# Antibody variants against Drosophila Gyc89Da

The target was soluble guanylate cyclase 89Da (Gyc89Da) from Drosophila melanogaster.

Target sequence: MYGMLYESVQHYVQEEYGVDIWRKVCHIIDCKHNSFKTHQIYPDKLMPDIAEALSACTGESFDFCMNFFGRCFVRFFSNFGYDKMIRSTGRYFCDFLQSIDNIHLIMRFTYPKMKSPSMQLTNMDDNGAVILYRSSRTGMSKYLIGQMTEVAREFYGLEIKAYVIESQNDISGGTAGPIKLTDGPLTVIVKYRLDFD

Starting Fv, numbered sequentially along its heavy (H:) and light (L:) chains: VH: EVQLVESGGGLVQPGGSLRLSCAASGFTFSKYWMHWLRQVPGKGPVWVSRIYSDGTRTTYADSVRGRFTISRDNANNTLFLQMNSLRADDTALYFCAKVYKGSWYFDYWGQGTPVTVSS VL: EIVLTQSPVTLSVSPGERVTLSCRASQSVDSYLAWYQQKLGQGPRLLIYGASTRATDIPARFSGSGSETEFTLTISSLQSEDFAVYYCQQWDYWPYTFGQGTKLEIK

Predicted structure:
Amino acid sequence: MYGMLYESVQHYVQEEYGVDIWRKVCHIIDCKHNSFKTHQIYPDKLMPDIAEALSACTGESFDFCMNFFGRCFVRFFSNFGYDKMIRSTGRYFCDFLQSIDNIHLIMRFTYPKMKSPSMQLTNMDDNGAVILYRSSRTGMSKYLIGQMTEVAREFYGLEIKAYVIESQNDISGGTAGPIKLTDGPLTVIVKYRLDFD
Amino acid sequence: EVQLVESGGGLVQPGGSLRLSCAASGFTFSKYWMHWLRQVPGKGPVWVSRIYSDGTRTTYADSVRGRFTISRDNANNTLFLQMNSLRADDTALYFCAKVYKGSWYFDYWGQGTPVTVSS
Amino acid sequence: EIVLTQSPVTLSVSPGERVTLSCRASQSVDSYLAWYQQKLGQGPRLLIYGASTRATDIPARFSGSGSETEFTLTISSLQSEDFAVYYCQQWDYWPYTFGQGTKLEIK
């Protein structure tokens, strides 16, 4: 993952839990970085590792920490101009949902090595939507729910409840012990329900 | 001057309920996380529950989860602990305390309110 | 969860003496340790945080030291108002726990 994602985590962990908690987290995961470089690639496992360490230091669940990190990234958007990009997709939250894959394509001009999920709006009604998610990454469902919930709130003034209704080939991070990805063609498929209220 | 004043303790039978209150003054209550702790005489304090500054997140010790509910009223600078299904081992002096942002030690405590659970 | 063991359990001393109280952690807590004073009928009062930093308005006769698993609170010249129970508390790993206390009483 690009360092921009980890910059957002560091910033909001320090703001919410304090600098001492962030130092403890870095000590637990043996992180030697004083800061993350926005355009540098860092290991994907670093995200769930930070969540597990934060959970151990604060008593928050792993799932809450991953959700929080998803919200952190959305709050961080204004530093990179992506708030303007999101606002340009249309008036309604479903306009954004339909545009996610195009947003990721545009982001590849700045982040050419970005590996983005496929995000398809498959169903929509007055009360909500269904998103079909495809990715090579496991354990990201709570992070994604955090992102979608925060986008709805921050950009559309909409409170949503997002949850998994189907999943294939997905795993939970750190709570189930060491889980290794196989080198085979593995596609994580998750169907999310978004209830609008 | 920071002040925390607990109230609402008393004698109650097992299975009963109590609602504790903590009146706060001398600081911006809505900026601080608040905690309940309890202490059996002759022993050290034990953490019970915490609530975020905006009231949106609560956490409980395993021994009280599902029985106790922490809440806050930021408009009236008051912290609450609703205690249901009380047991004899809930007997203690109950304190409210605040946590300094960025650190996790308790810089100010109230005097405590006693809770006795006996038949 | 991390167990803090304080020694001695009770210490009988006279005013003017130098007093040293110990706190031992079951695992390393780095320097994330606090000390509290509690007098009868009162809530705890924060004395020391971060193992060695005095809280606001705490007299200079109180000092803390140590790291990892072994910590001490020192009162350099005991005053009459210092007779109380003293607790250590770790805030390294959740849940944050307290020691059982050391009672400091007049000889």

All structures and binding effects described here were predicted by computation, and none was measured.

1. The first variant, L:Y32->E in CDR-L1, came out behind the starting design in the prediction. It exchanged an aromatic ring for a negative charge, but neither antibody could be placed reliably on the target, so contacts could not explain the loss.

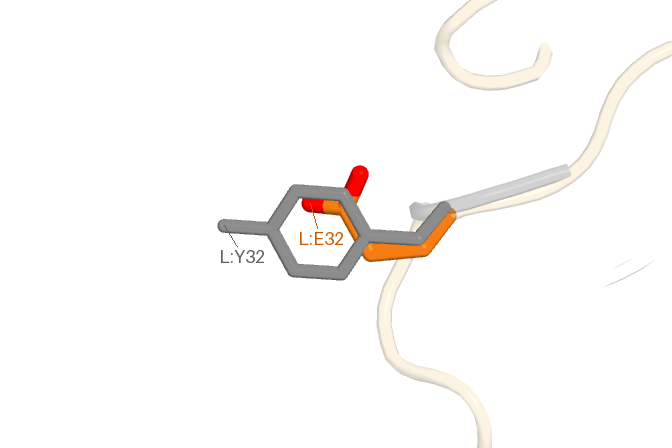
L:Y32->E is shown with the old binder laid onto the new pose, the old side chain gray and the new one orange; target residues, otherwise blue, are too distant to appear. Each close-up shows one of several predicted models, with close polar atoms joined by dashes; a bond that most other predictions lack is treated as absent in the text.

2. H:Y52->W/L:W91->Y was inferior by the score to the starting sequence, which remained the working design. The mutations enlarged an aromatic side chain in CDR-H2 and shrank one in CDR-L3. The binding mode was still uncertain, and their effects could not be separated.

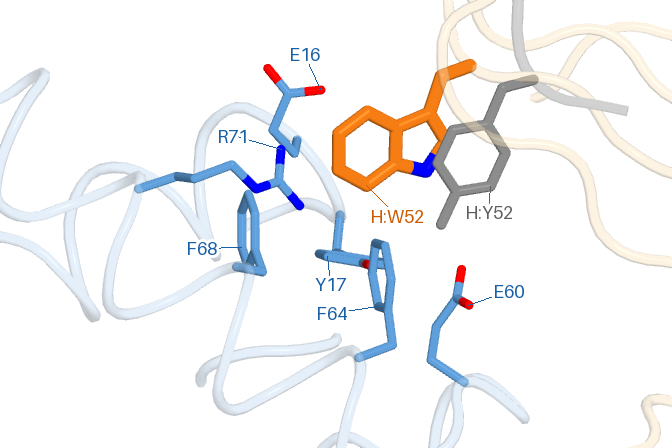
H:Y52->W is shown with target E16, Y17, E60, F64, F68 and R71.

3. With H:T59->N/H:K98->R, the antibody was far more likely to bind, by the model, and it became the working design. A defined complex emerged, in which H:N59 in CDR-H2 hydrogen-bonded to target E60, while H:R98 in CDR-H3 made no lasting target contact. The asparagine amide reaches farther than the threonine hydroxyl and may have suited this loop carboxylate better, although neither mutation was tested alone.

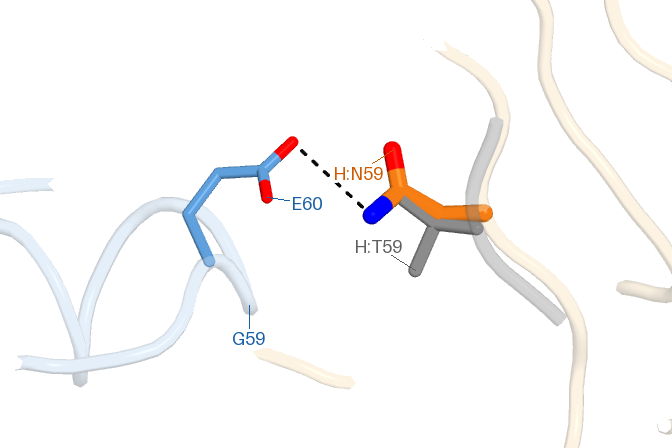
H:T59->N is shown with target G59 and E60.

4. H:R50->H/H:N59->H/H:G102->I/L:W91->Y came out far behind the working design, and its position on the target became uncertain. Previously, H:R50 had formed a salt bridge with target E60 and a hydrogen bond to the backbone of target T58, and H:N59 had also bonded to that glutamate. Histidine, shorter than arginine and mostly neutral, probably could not sustain this network. Isoleucine may also have crowded the space where H:G102 had grazed target Y17, G18 and D20. L:W91 had rested against target D20, so any of the four mutations could have contributed.

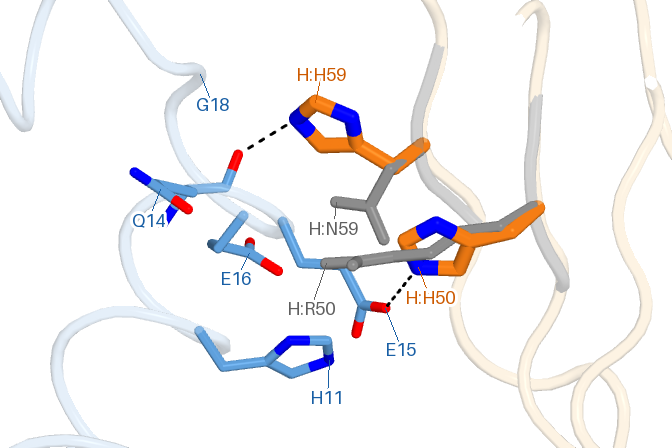
H:N59->H/H:R50->H is shown with target H11, Q14, E15, E16 and G18, the old binder laid onto the new pose.

5. The variant H:V99->A/H:S103->H/L:W91->Y was inferior by the score and was set aside. Neither CDR-H3 position engaged the target steadily, before or after. L:Y91 kept the backbone hydrogen bond to target K24 but lacked the larger ring's packing against target D20. Elsewhere, H:Y52 lost its hydrogen bond to target Y17, and H:R57 traded its packing and salt bridge with target E60 for a salt bridge with target E16. These losses may together have accounted for the decline.

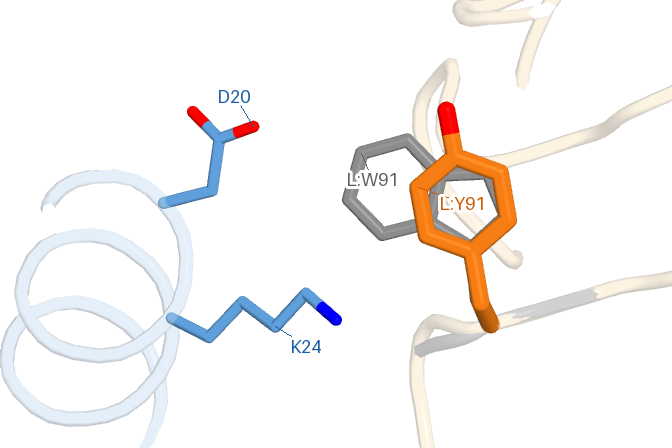
L:W91->Y is shown with target D20 and K24.

6. By the model, H:V99->A/L:W91->Y was far less likely to bind than the working design. It gave no dependable complex in which to trace contacts. It differed from variant 5 only in retaining H:S103, which suggested that histidine there had softened the loss in this background, perhaps by shaping CDR-H3.

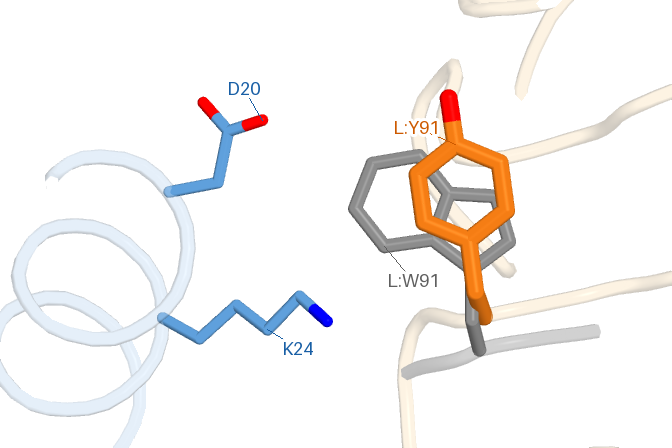
Target D20 and K24 are drawn beside L:W91->Y.

7. H:V99->G/L:W91->Y fell far behind the working design in the prediction, again without a settled placement. H:V99 had made no persistent target contact, so any cost of replacing it was probably indirect. Glycine removes the side chain and frees the backbone, which could have loosened the base of CDR-H3.

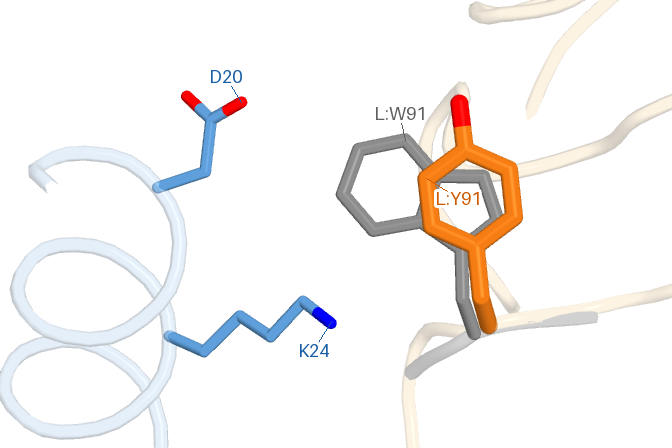
L:W91->Y appears alongside target D20 and K24.

8. The pair H:R98->K/H:V99->A proved inferior by the score, leaving variant 3 as the working design. Neither position held a target contact in either form, so the interface offered no explanation. A defined complex survived the return to lysine, suggesting that H:R98 was not essential to the binding mode.

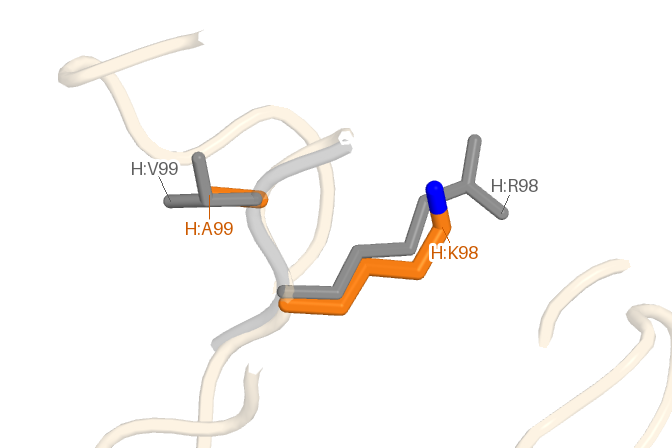
H:R98->K/H:V99->A is shown, with no target residue near enough to draw.

9. H:D54->S/H:T56->Y/H:S103->H/L:W91->Y came out ahead in the prediction, and all four mutations entered the working design. H:Y56 brushed target E16, where threonine had made no stable contact, while positions H:54 and H:103 remained without steady partners. L:Y91 again kept the backbone hydrogen bond to target K24 and gave up the packing against target D20. Removing an aspartate from CDR-H2 may have eased repulsion from this acidic surface, but the contacts explained little and no single mutation could be credited.

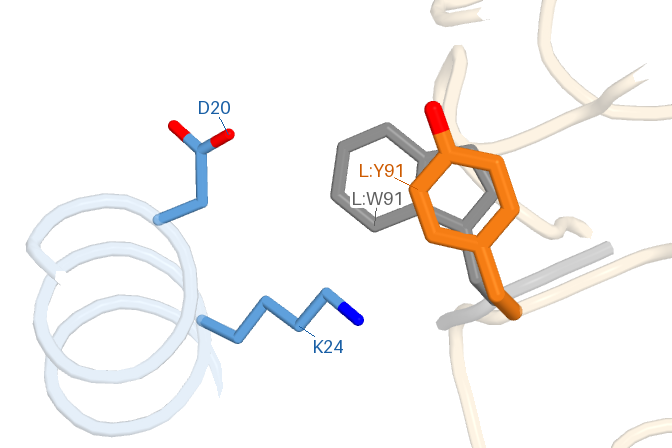
The close-up shows L:W91->Y with target D20 and K24.

10. H:Y56->H/L:Q89->L was about level with the new working design by the score and was not kept. The slight contact with target E16 disappeared, and neither residue at L:89 engaged the target. L:D92 gained a salt bridge with target K24 while L:Y96 lost a hydrogen bond to the backbone of target C57, changes that may have offset each other.

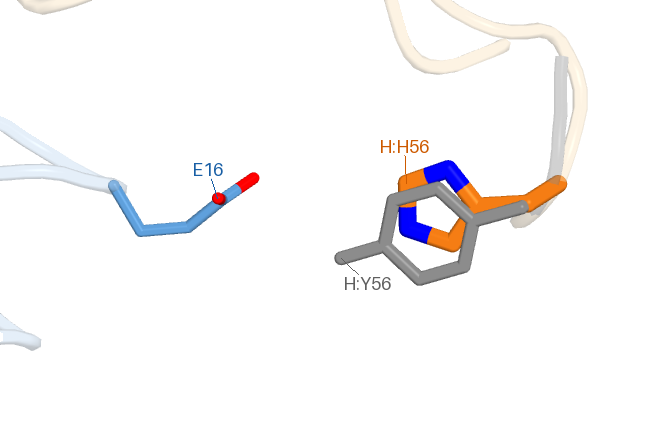
H:Y56->H is shown with target E16.

11. By the model, H:Y56->K/L:S31->N was about as likely to bind as the working design, which stayed in place. Despite its positive charge, H:K56 formed no lasting pair with target E16, and position L:31 in CDR-L1 remained without a partner. The hydrogen bond from H:Y52 to target Y17 and the packing of H:R57 against target E60 were lost at no apparent net cost.

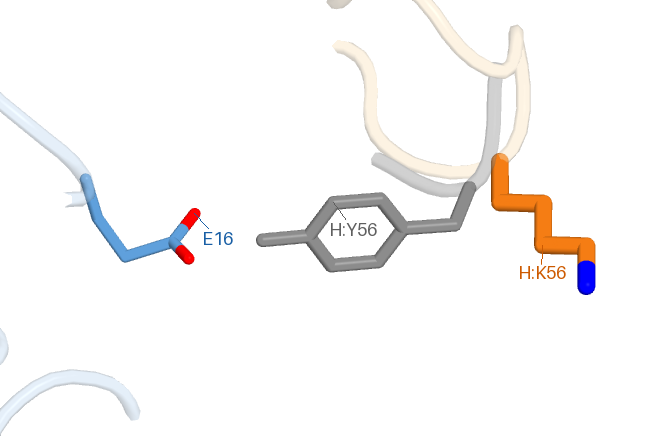
H:Y56->K is shown with target E16.

12. H:Y56->K/L:Y93->F left the prediction essentially unchanged and was not adopted. L:F93 lay against target I28 and A56 just as tyrosine had, implying that this nonpolar helical patch needed the ring but not its hydroxyl. The contacts lost in variant 11 were lost again, along with the packing of H:W33 against target Y17.

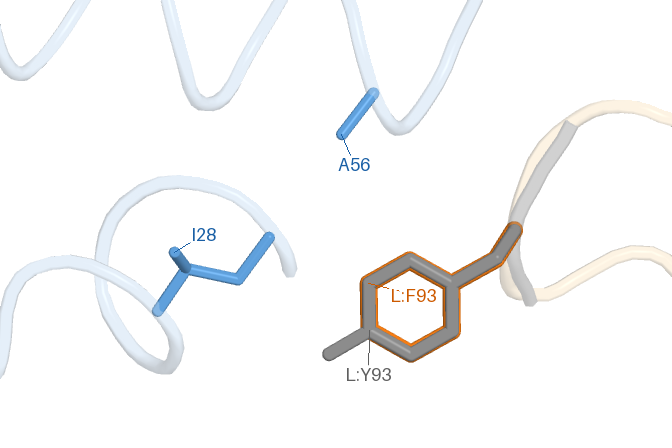
L:Y93->F is shown with target I28 and A56.

13. The combination H:Y56->K/H:V99->I was slightly inferior to the working design by the score. Neither new side chain held a target contact, and H:R57 no longer packed against target E60. Because the lysine had been tolerated in variants 11 and 12, the bulkier isoleucine was the likelier cause, though the difference was small.

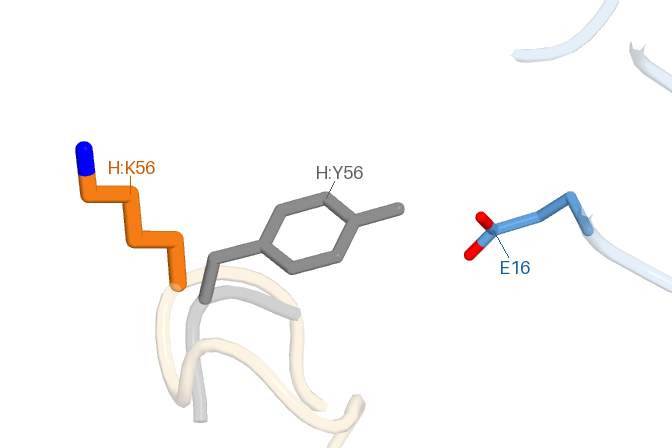
Target E16 is drawn beside H:Y56->K.

14. H:Y56->K/L:S31->D/L:G50->K/L:Q89->L/L:Y93->F was superior by the score and became the working design. L:K50 in CDR-L2 just reached target D20, which glycine had not, and L:F93 retained the packing against target I28 and A56. The other three new residues had no steady target partner. The contacts lost in variant 11 disappeared here too, as did a salt bridge between H:K101 and target E16. Only the mutations at L:31 and L:50 had not already appeared in neutral variants. Added positive charge near target D20 was therefore a plausible contributor, but it was not isolated.

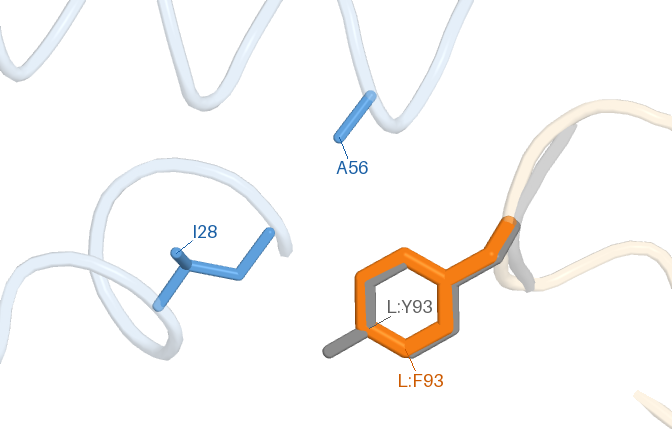
Target I28 and A56 are drawn beside L:Y93->F.

The best design overall was variant 14, which came out far ahead of the start in the prediction, with an interface modelled at moderate confidence. It carried H:D54->S/H:T56->K/H:T59->N/H:K98->R/H:S103->H and L:S31->D/L:G50->K/L:Q89->L/L:W91->Y/L:Y93->F.

Final sequence: VH: EVQLVESGGGLVQPGGSLRLSCAASGFTFSKYWMHWLRQVPGKGPVWVSRIYSSGKRTNYADSVRGRFTISRDNANNTLFLQMNSLRADDTALYFCARVYKGHWYFDYWGQGTPVTVSS VL: EIVLTQSPVTLSVSPGERVTLSCRASQSVDDYLAWYQQKLGQGPRLLIYKASTRATDIPARFSGSGSETEFTLTISSLQSEDFAVYYCLQYDFWPYTFGQGTKLEIK

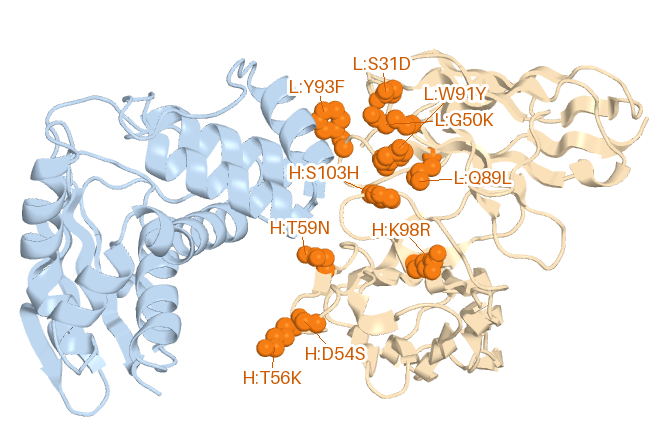
The whole final complex is shown with the target pale blue, the binder pale orange and side chains that differ from the start as orange spheres.

Taken together, the predictions favored cationic and hydrogen-bonding side chains around target E60, with salt bridges from H:R50 and H:R57 and hydrogen bonds from H:Y52 and H:N59. They also favored aromatic rings around target Y17, supplied by H:W33, H:Y52 and H:W104, the last also covering target I21 and T58. Nearby, the long side chain of H:K101 lay along target E16, and this residue bonded to the backbone of target E15.

In the light chain, the favored packing was again aromatic: L:Y32 against target D20 and K24, tyrosine or phenylalanine at L:93 against target I28 and A56, and L:W94 against target T58 and G59. Backbone hydrogen bonds tied L:Y91 and L:D92 to target K24, and L:W94 to target A56. Position H:56 tolerated several side chains. The predictions argued against glutamate at L:32 and, on the evidence of combined mutations only, against histidines at H:50 and H:59, bulk at H:102, and replacing H:V99, especially with a smaller residue.